A nanobody against an ExbD/TolR family protein from Stenotrophomonas

The binder, a nanobody, covers a helix of this Stenotrophomonas ExbD/TolR family protein, along with the neighbouring loop and strand and part of another helix. The surface mixes hydrophobic side chains with charged and polar ones.

Target sequence: DRPDPPPPIELRLDASSQLSWDGQPMAIGDLQSRLQAQASEHAGNLPELRISTDPSAEYDGMAKILAAAEATGMQRIAFVQ

Starting nanobody: QVQLVESGGGLVQAGDSLRLSCAASGRTFSTYSIGWFRQALGKEREFVAVIFSFGDSTYYTDSVKGRFTISRDNAKNTVYLQMNSLKPEDTAVYYCARLSPSGYGSGSSGDPFDYWGQGTQVTVSS

A model of the two together, with the target as the first chain:
Amino acid sequence: DRPDPPPPIELRLDASSQLSWDGQPMAIGDLQSRLQAQASEHAGNLPELRISTDPSAEYDGMAKILAAAEATGMQRIAFVQ
Amino acid sequence: QVQLVESGGGLVQAGDSLRLSCAASGRTFSTYSIGWFRQALGKEREFVAVIFSFGDSTYYTDSVKGRFTISRDNAKNTVYLQMNSLKPEDTAVYYCARLSPSGYGSGSSGDPFDYWGQGTQVTVSS
């Protein structure tokens, strides 16, 4: 039997470059470890990352999100409006 | 150690196309995600596009979507930025950079992109 995929993770970077995870604010410095925990918990069936950014957000925040996703092996990334 | 070298910049007219190349020494690009950035005179450096190591997924800043295409040629160990329909506002020094495989803040320099090329100038006249 194949397990159901885990729910997608909704990452939002707002105009002030504040990160939220499923609507809850979090420190961007914690993102990589939190994604690593997801990767470890769901090995072989990783959740989709849905990333949205305010057009005013600084590139530094987006770059950190992408680096964290790269480092943790997140394979399914969607950039949403 | 990784060294990145950009090439292909130049002076062109609005509406023209250019293709930039980012070549790596050392290990192949097939194991790294590569981004392109640009910095216009008097402005902060701005993200342009990235191609990921996994599945060759890509992401573009809004101002270049539909005009620029990032691609990878693993046989040549090179990432390209095809820039079509160039505008004067695309004038900048263009840099390629490696997305840190260790992430940020985890024993790295703390920068999400850890190795940068020297840059190549693109000038678009009206």
């Amino acid at each position: 039997d194949r397990p159901d995929p885990p729910p997608p993770i909704e990452l939002r970077l707002d105009a002030s470059s504040q990160l939220s995870w499923d609507g809850q604010p979090m420190a961007i410095g914690d993102l990589q470890s939190r994604l690593q925990a997801q990767a470890s918990e769901h090995a072989g069936n990783l959740p989709e990352l849905r990333i949205s950014t305010d057009p005013s957000a600084e590139y530094d925040g987006m770059a950190k999100i992408l680096a964290a996703a790269e480092a943790t092996g997140m394979q399914r990334i969607a950039f949403v409006q | 150690q990784v060294q990145l070298v950009e090439s292909g910049g130049g002076l062109v007219q609005a509406g023209d196309s250019l293709r930039l190349s980012c070549a790596a020494s050392g290990r192949t690009f097939s194991t790294y995600s590569i981004g392109w950035f640009r910095q216009a005179l008097g402005k902060e450096r701005e993200f342009v596009a990235v191609i990921f190591s996994f599945g060759d997924s890509t992401y573009y800043t809004d101002s270049v979507k539909g005009r620029f295409t990032i691609s990878r040629d693993n046989a040549k160990n090179t990432v390209y930025l095809q820039m079509n329909s160039l505008k004067p506002e695309d004038t900048a020094v263009y840099y390629c950079a490696r997305l840190s495989p260790s992430g940020y803040g985890s024993g790295s320099s703390g920068d999400p992109f850890d190795y940068w090329g020297q840059g190549t100038q693109v000038t678009v006249s009206s």

All structures and binding outcomes here are predictions, with no affinity measurements behind them. Numbering runs sequentially along each chain rather than following an antibody scheme. Each round mutates the parent, the best binder so far.

Round 1. Judge the serine 33 to lysine variant: does binding to the target drop? Prediction: yes, it drops. Ser33 in CDR1 hydrogen-bonds to target Glu70, whereas the lysine variant finds no reliable pose. Lysine's charge complements glutamate, but it may be too long for this spot. The parent stays.

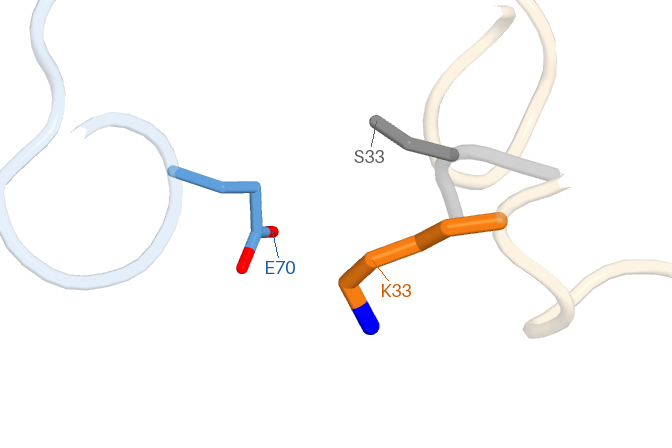
Serine 33 to lysine near target Glu70, with the old side chain gray, the new one orange and target residues blue. Dashes in these pictures mark polar contacts in a single prediction; only those that persist from model to model count as bonds in the text.

Round 2. Does tyrosine 104 to arginine weaken or strengthen binding? Prediction: neither, it is about steady. Tyr104 in CDR3 hydrogen-bonds to target Ile28 and Gln32 and rests against Lys64. Arginine makes no lasting contact, while binder Ser57 gains packing on target Ile77. The tyrosine's contacts appear dispensable here, but the parent stays.

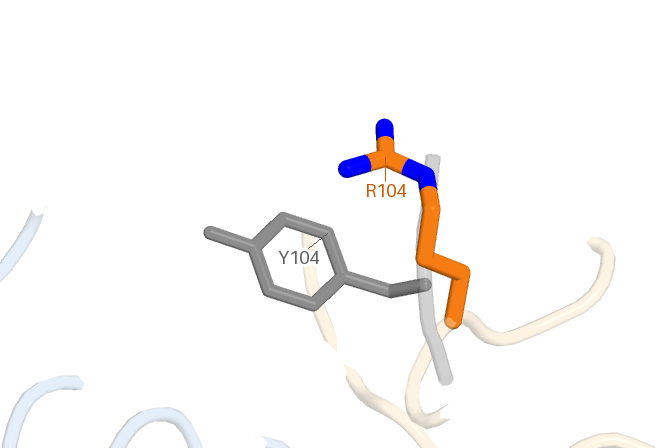
Tyrosine 104 to arginine, with the old binder laid onto the new pose and no target residue close enough to draw.

Round 3. Would tyrosine 104 to serine tighten or loosen the grip? Prediction: loosen it. No convincing complex forms, and the parent stays. Serine lacks the reach of the ring that meets target Lys64, but lost contacts alone cannot explain this, since arginine loses them too.

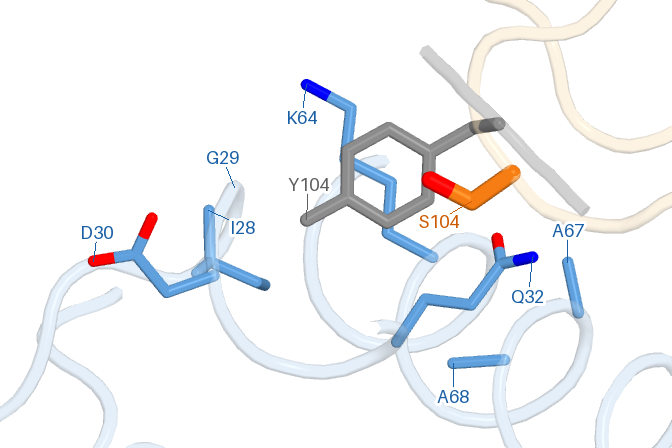
Tyrosine 104 to serine near target Ile28, Gln32 and Lys64.

Round 4. Is the proline 112 to arginine variant better, worse or the same as the parent? Prediction: worse. Pro112 in CDR3 sits against target Ala63 and Lys64, and the variant has no dependable pose. A long, positive side chain may crowd the helix or repel that lysine. The parent stays.

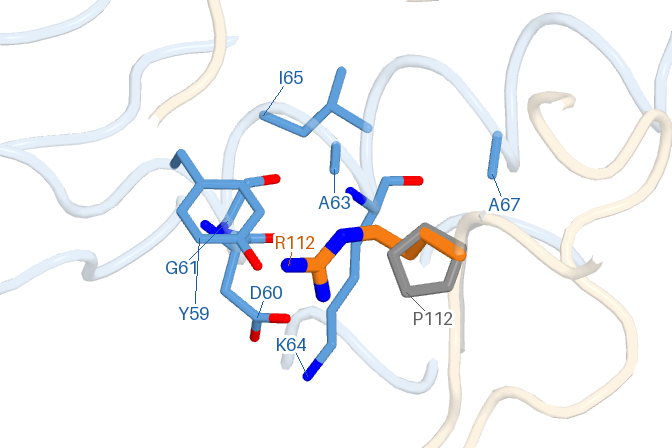
Proline 112 to arginine, laid onto the parent's pose, near target Asp60, Ala63 and Lys64.

Round 5. What happens to binding with tyrosine 104 to aspartate? Prediction: it decreases. Despite the opposite charge of target Lys64, which the tyrosine touches, no trustworthy pose emerges. Perhaps this position tolerates long side chains better than short polar ones. The parent stays.

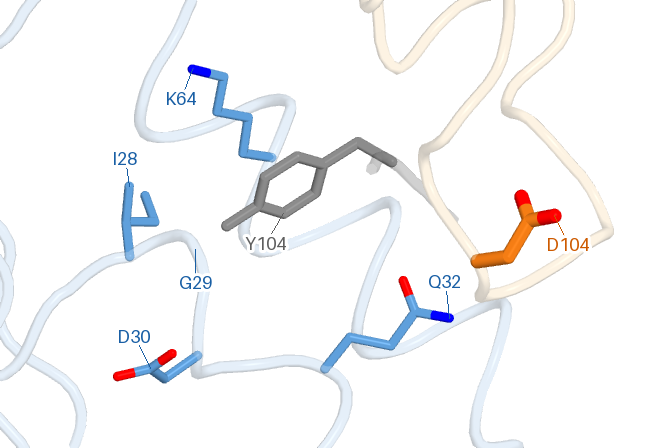
Tyrosine 104 to aspartate, laid onto the parent's pose, near target Ile28, Gln32 and Lys64.

Round 6. Consider phenylalanine 54 to arginine, serine 102 to proline and tyrosine 104 to serine: does binding drop? Prediction: yes. In the parent, Phe54 in CDR2 lies against target Gln75 and Ile77, and the Ser102 backbone bonds to target Gln32. The variant's placement is uncertain. Serine at 104 is already unfavorable alone, so the other mutations cannot be judged. The parent stays.

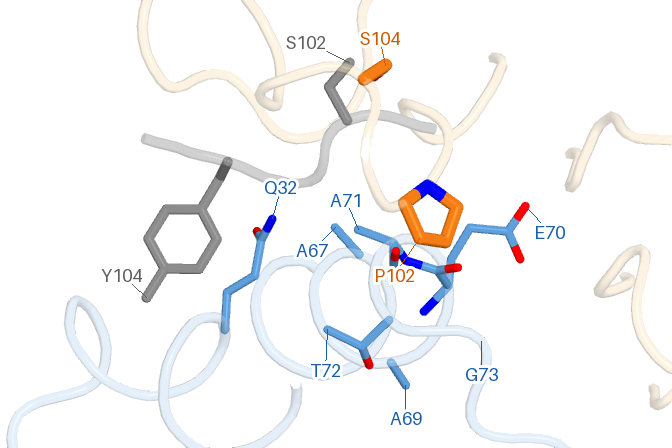
Tyrosine 104 to serine and serine 102 to proline, laid onto the parent's pose, near target Gln32, Ala67 and Glu70.

Round 7. Does tyrosine 59 to valine weaken or strengthen binding? Prediction: neither, it roughly holds. Binder Tyr59 in CDR2 touches target Met62 and Phe79, while valine touches Ile77 and Phe79. Binder Phe47 shifts onto target Leu66 and Phe79 as Phe52 leaves them, suggesting that this hydrophobic patch can repack. The parent stays.

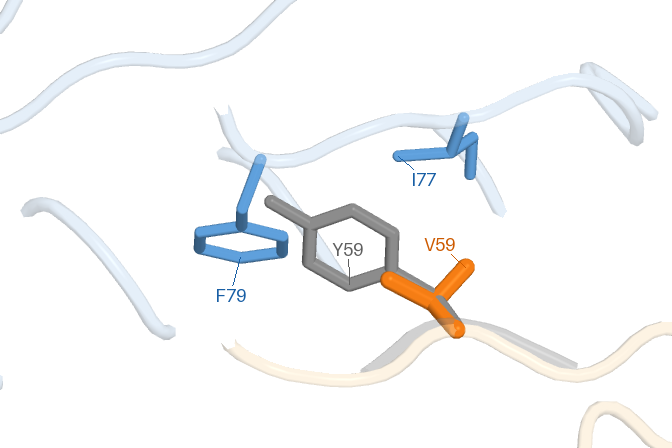
Tyrosine 59 to valine beside target Ile77 and Phe79, with the old binder laid onto the new pose.

Round 8. Would serine 53 to asparagine, leucine 99 to methionine and tyrosine 104 to glutamine tighten or loosen the grip? Prediction: loosen it. Besides the contacts of Tyr104, these mutations put at risk Ser53's hydrogen bond to target Glu70 and Leu99's packing on Leu66, Ala67 and Glu70. No reliable pose results, and the cause cannot be separated out. The parent stays.

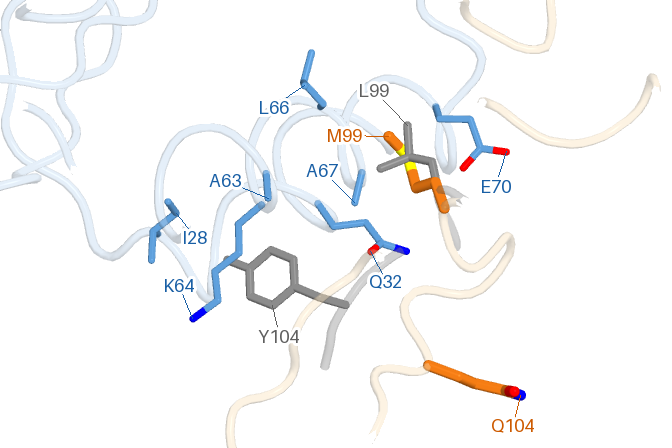
Leucine 99 to methionine and tyrosine 104 to glutamine near target Gln32, Leu66, Ala67 and Glu70.

Round 9. Is the tyrosine 59 to leucine variant better, worse or the same? Prediction: about the same. Leucine gives up target Met62 and lies along the strand at Ile77, Ala78 and Phe79. As with valine, hydrophobic contact seems sufficient without an aromatic ring. The parent stays.

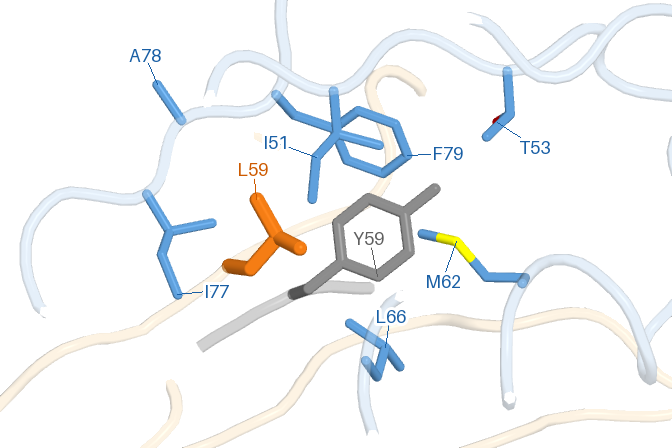
Tyrosine 59 to leucine near target Met62, Ile77, Ala78 and Phe79.

Round 10. What happens to binding with valine 50 to methionine, threonine 58 to arginine and phenylalanine 113 to serine? Prediction: it decreases. Val50 and Thr58 only graze target Leu66 and Phe79 respectively, while Phe113 rests on Ala63. The variant does not dock convincingly, possibly through added bulk in CDR2 or the lost ring in CDR3. The parent stays.

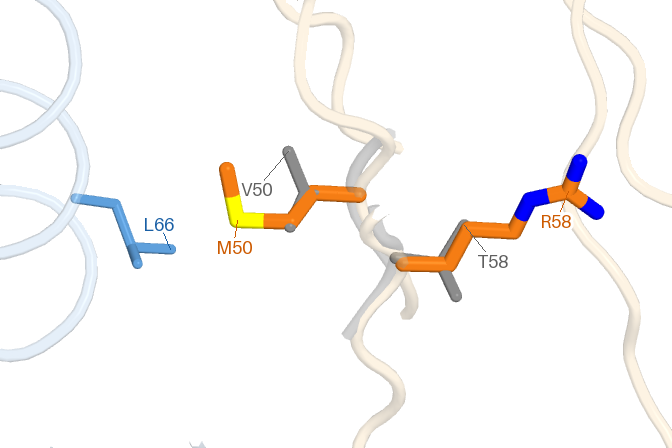
Valine 50 to methionine and threonine 58 to arginine, laid onto the parent's pose, with target Leu66.

Round 11. Judge threonine 31 to serine, leucine 99 to arginine and tyrosine 104 to phenylalanine together: does binding drop? Prediction: yes, it drops. Thr31 only brushes target Glu70, and phenylalanine keeps the ring at 104. Placing a charge where Leu99 meets target Leu66 and Ala67 is a plausible cause of the uncertain pose, though it is not tested alone. The parent stays.

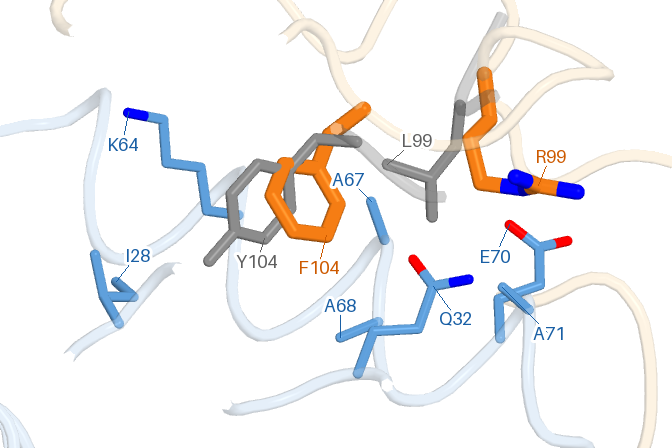
Tyrosine 104 to phenylalanine and leucine 99 to arginine near target Lys64, Ala67 and Glu70.

Round 12. Does glycine 103 to leucine weaken or strengthen binding? Prediction: it weakens it. Gly103 in CDR3 skims target Gln32, Ala67 and Ala71, and the leucine variant has no settled pose. There may be little room, or the loop may need glycine's flexibility. The parent stays.

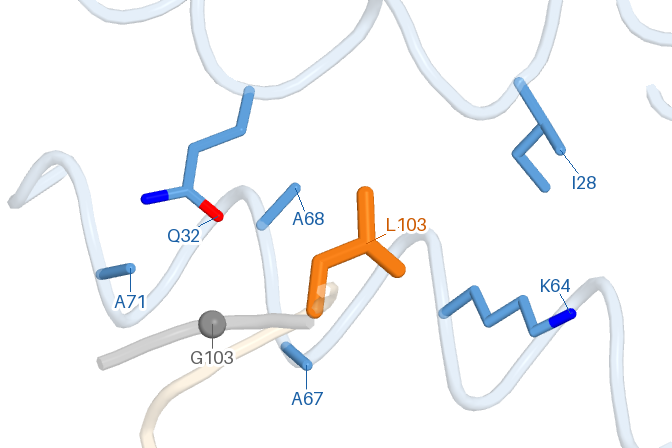
Glycine 103 to leucine near target Gln32, Ala67 and Ala71.

Round 13. Would tyrosine 32 to arginine, phenylalanine 54 to arginine and proline 112 to serine tighten or loosen the grip? Prediction: tighten it greatly. Where Tyr32 hardly reaches target Glu70, Arg32 forms a salt bridge. Arg54 leaves target Ile77, lies against Gly73 and Gln75, and bonds to the Met74 backbone. Ser112 trades packing on target Ala63 and Lys64 for a hydrogen bond to Asp60. Better polar pairing probably helps, though no single mutation can take the credit. This variant becomes the parent.

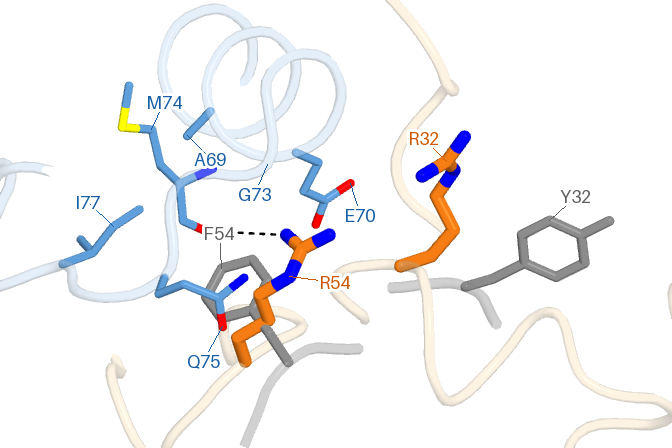
Phenylalanine 54 to arginine and tyrosine 32 to arginine near target Glu70, Gly73, Met74 and Gln75.

Round 14. Is the phenylalanine 52 to tyrosine variant better, worse or the same? Prediction: better. This CDR2 ring keeps its packing on target Leu66, Ala69, Glu70 and Ile77, and now hydrogen-bonds to the backbone of Ala69, Glu70 and Met74. The added hydroxyl likely satisfies backbone groups where the helix runs into the loop. This variant becomes the parent.

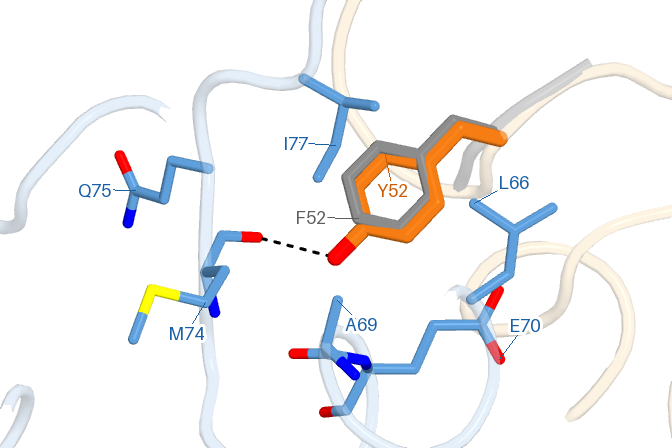
Phenylalanine 52 to tyrosine among target Leu66, Ala69, Glu70, Met74 and Ile77.

Round 15. What happens to binding with serine 30 to asparagine, serine 33 to alanine and phenylalanine 113 to leucine? Prediction: it decreases sharply. Position 30 has no stable contact either way, and leucine at 113 touches target Tyr59 as the phenylalanine now does. Ala33 keeps a backbone bond to target Glu70 but loses the side-chain one, and binder Arg32's salt bridge disappears. A weakened hold on Glu70 is a likely cause, though unproven. The parent stays.

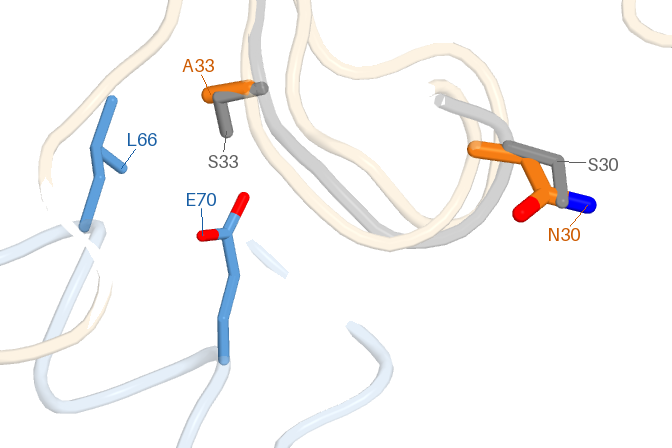
Serine 33 to alanine and serine 30 to asparagine, with target Leu66 and Glu70.

Round 16. Judge the serine 100 to glycine variant: does binding drop? Prediction: no, it climbs. Either residue only grazes target Ala67, so the effect seems indirect. Binder Ser102 gains a hydrogen bond to target Gln32 and packing on Ala67, and Ser112 adds a backbone bond to Asp60, while Tyr104 leaves Lys64. Glycine may let CDR3 settle more comfortably. This variant becomes the parent.

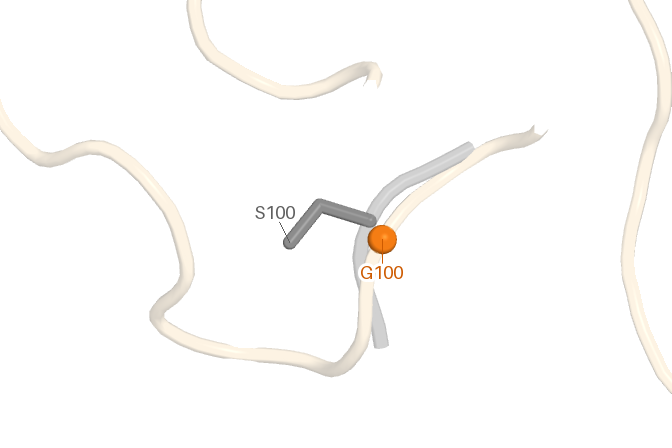
Serine 100 to glycine, with no target residue close enough to draw.

Round 17. Does arginine 54 to tryptophan weaken or strengthen binding? Prediction: it weakens it greatly. Arg54 lies against target Gly73 and Gln75, while the tryptophan variant has no credible pose. The starting phenylalanine is accommodated here, so the trouble may be tryptophan's greater bulk, the lost charge or both. The parent stays.

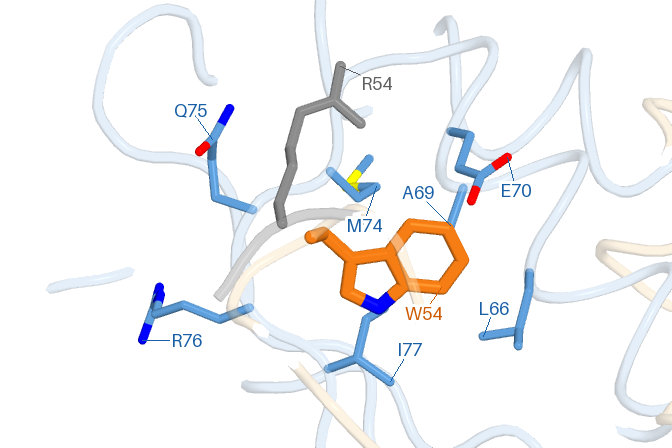
Arginine 54 to tryptophan, laid onto the parent's pose, near target Met74, Gln75 and Ile77.

Round 18. Would serine 33 to lysine, serine 57 to arginine and phenylalanine 113 to methionine tighten or loosen the grip? Prediction: loosen it greatly. In the parent, Ser33 bonds to target Glu70, Ser57 bonds to the Ile77 backbone and touches Phe79, and Phe113 meets Tyr59. The variant cannot be placed reliably. Lysine at 33 is unfavorable alone in round 1 and may be enough to explain this. The parent stays.

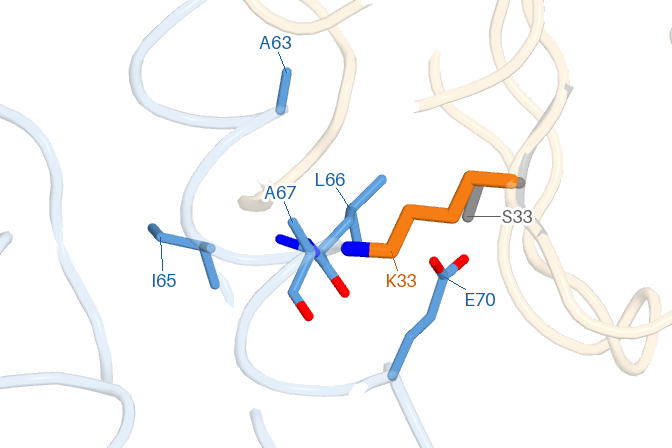
Serine 33 to lysine, laid onto the parent's pose, near target Leu66, Ala67 and Glu70.

The best design comes from round 16 and carries Arg32, Tyr52, Arg54, Gly100 and Ser112. It is predicted to bind far better than the start, with a confidently modelled interface.

Final nanobody: QVQLVESGGGLVQAGDSLRLSCAASGRTFSTRSIGWFRQALGKEREFVAVIYSRGDSTYYTDSVKGRFTISRDNAKNTVYLQMNSLKPEDTAVYYCARLGPSGYGSGSSGDSFDYWGQGTQVTVSS

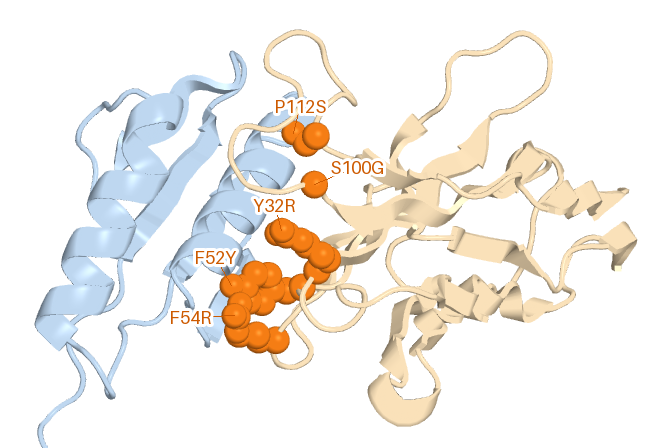
The whole final complex, with the target pale blue, the binder pale orange and side chains that differ from the start as orange spheres.

For this target, the predictions favor surrounding Glu70 with polar partners: the binder's Arg32 for a salt bridge, and its small Ser33 and Ser53 for hydrogen bonds. Binder Tyr52 supplies both a ring for packing and a hydroxyl for the target backbone, with Arg54 along the adjacent loop and Ser57 against the strand.

They also favor hydrophobic cover for target Tyr59, Met62, Leu66 and Phe79, supplied by binder Phe37, Phe47, Val50, Tyr59, Leu99 and Phe113. Binder position 59 accepts valine or leucine about equally well. In CDR3, glycines at 100 and 103 and serines at 102 and 112 suit a loop that reaches target Gln32 and Asp60.

The predictions argue against lysine at binder position 33, tryptophan at 54, leucine at 103, serine or aspartate at 104, and arginine at 112. A complementary charge nearby is not enough, and the side chain apparently must also fit the space.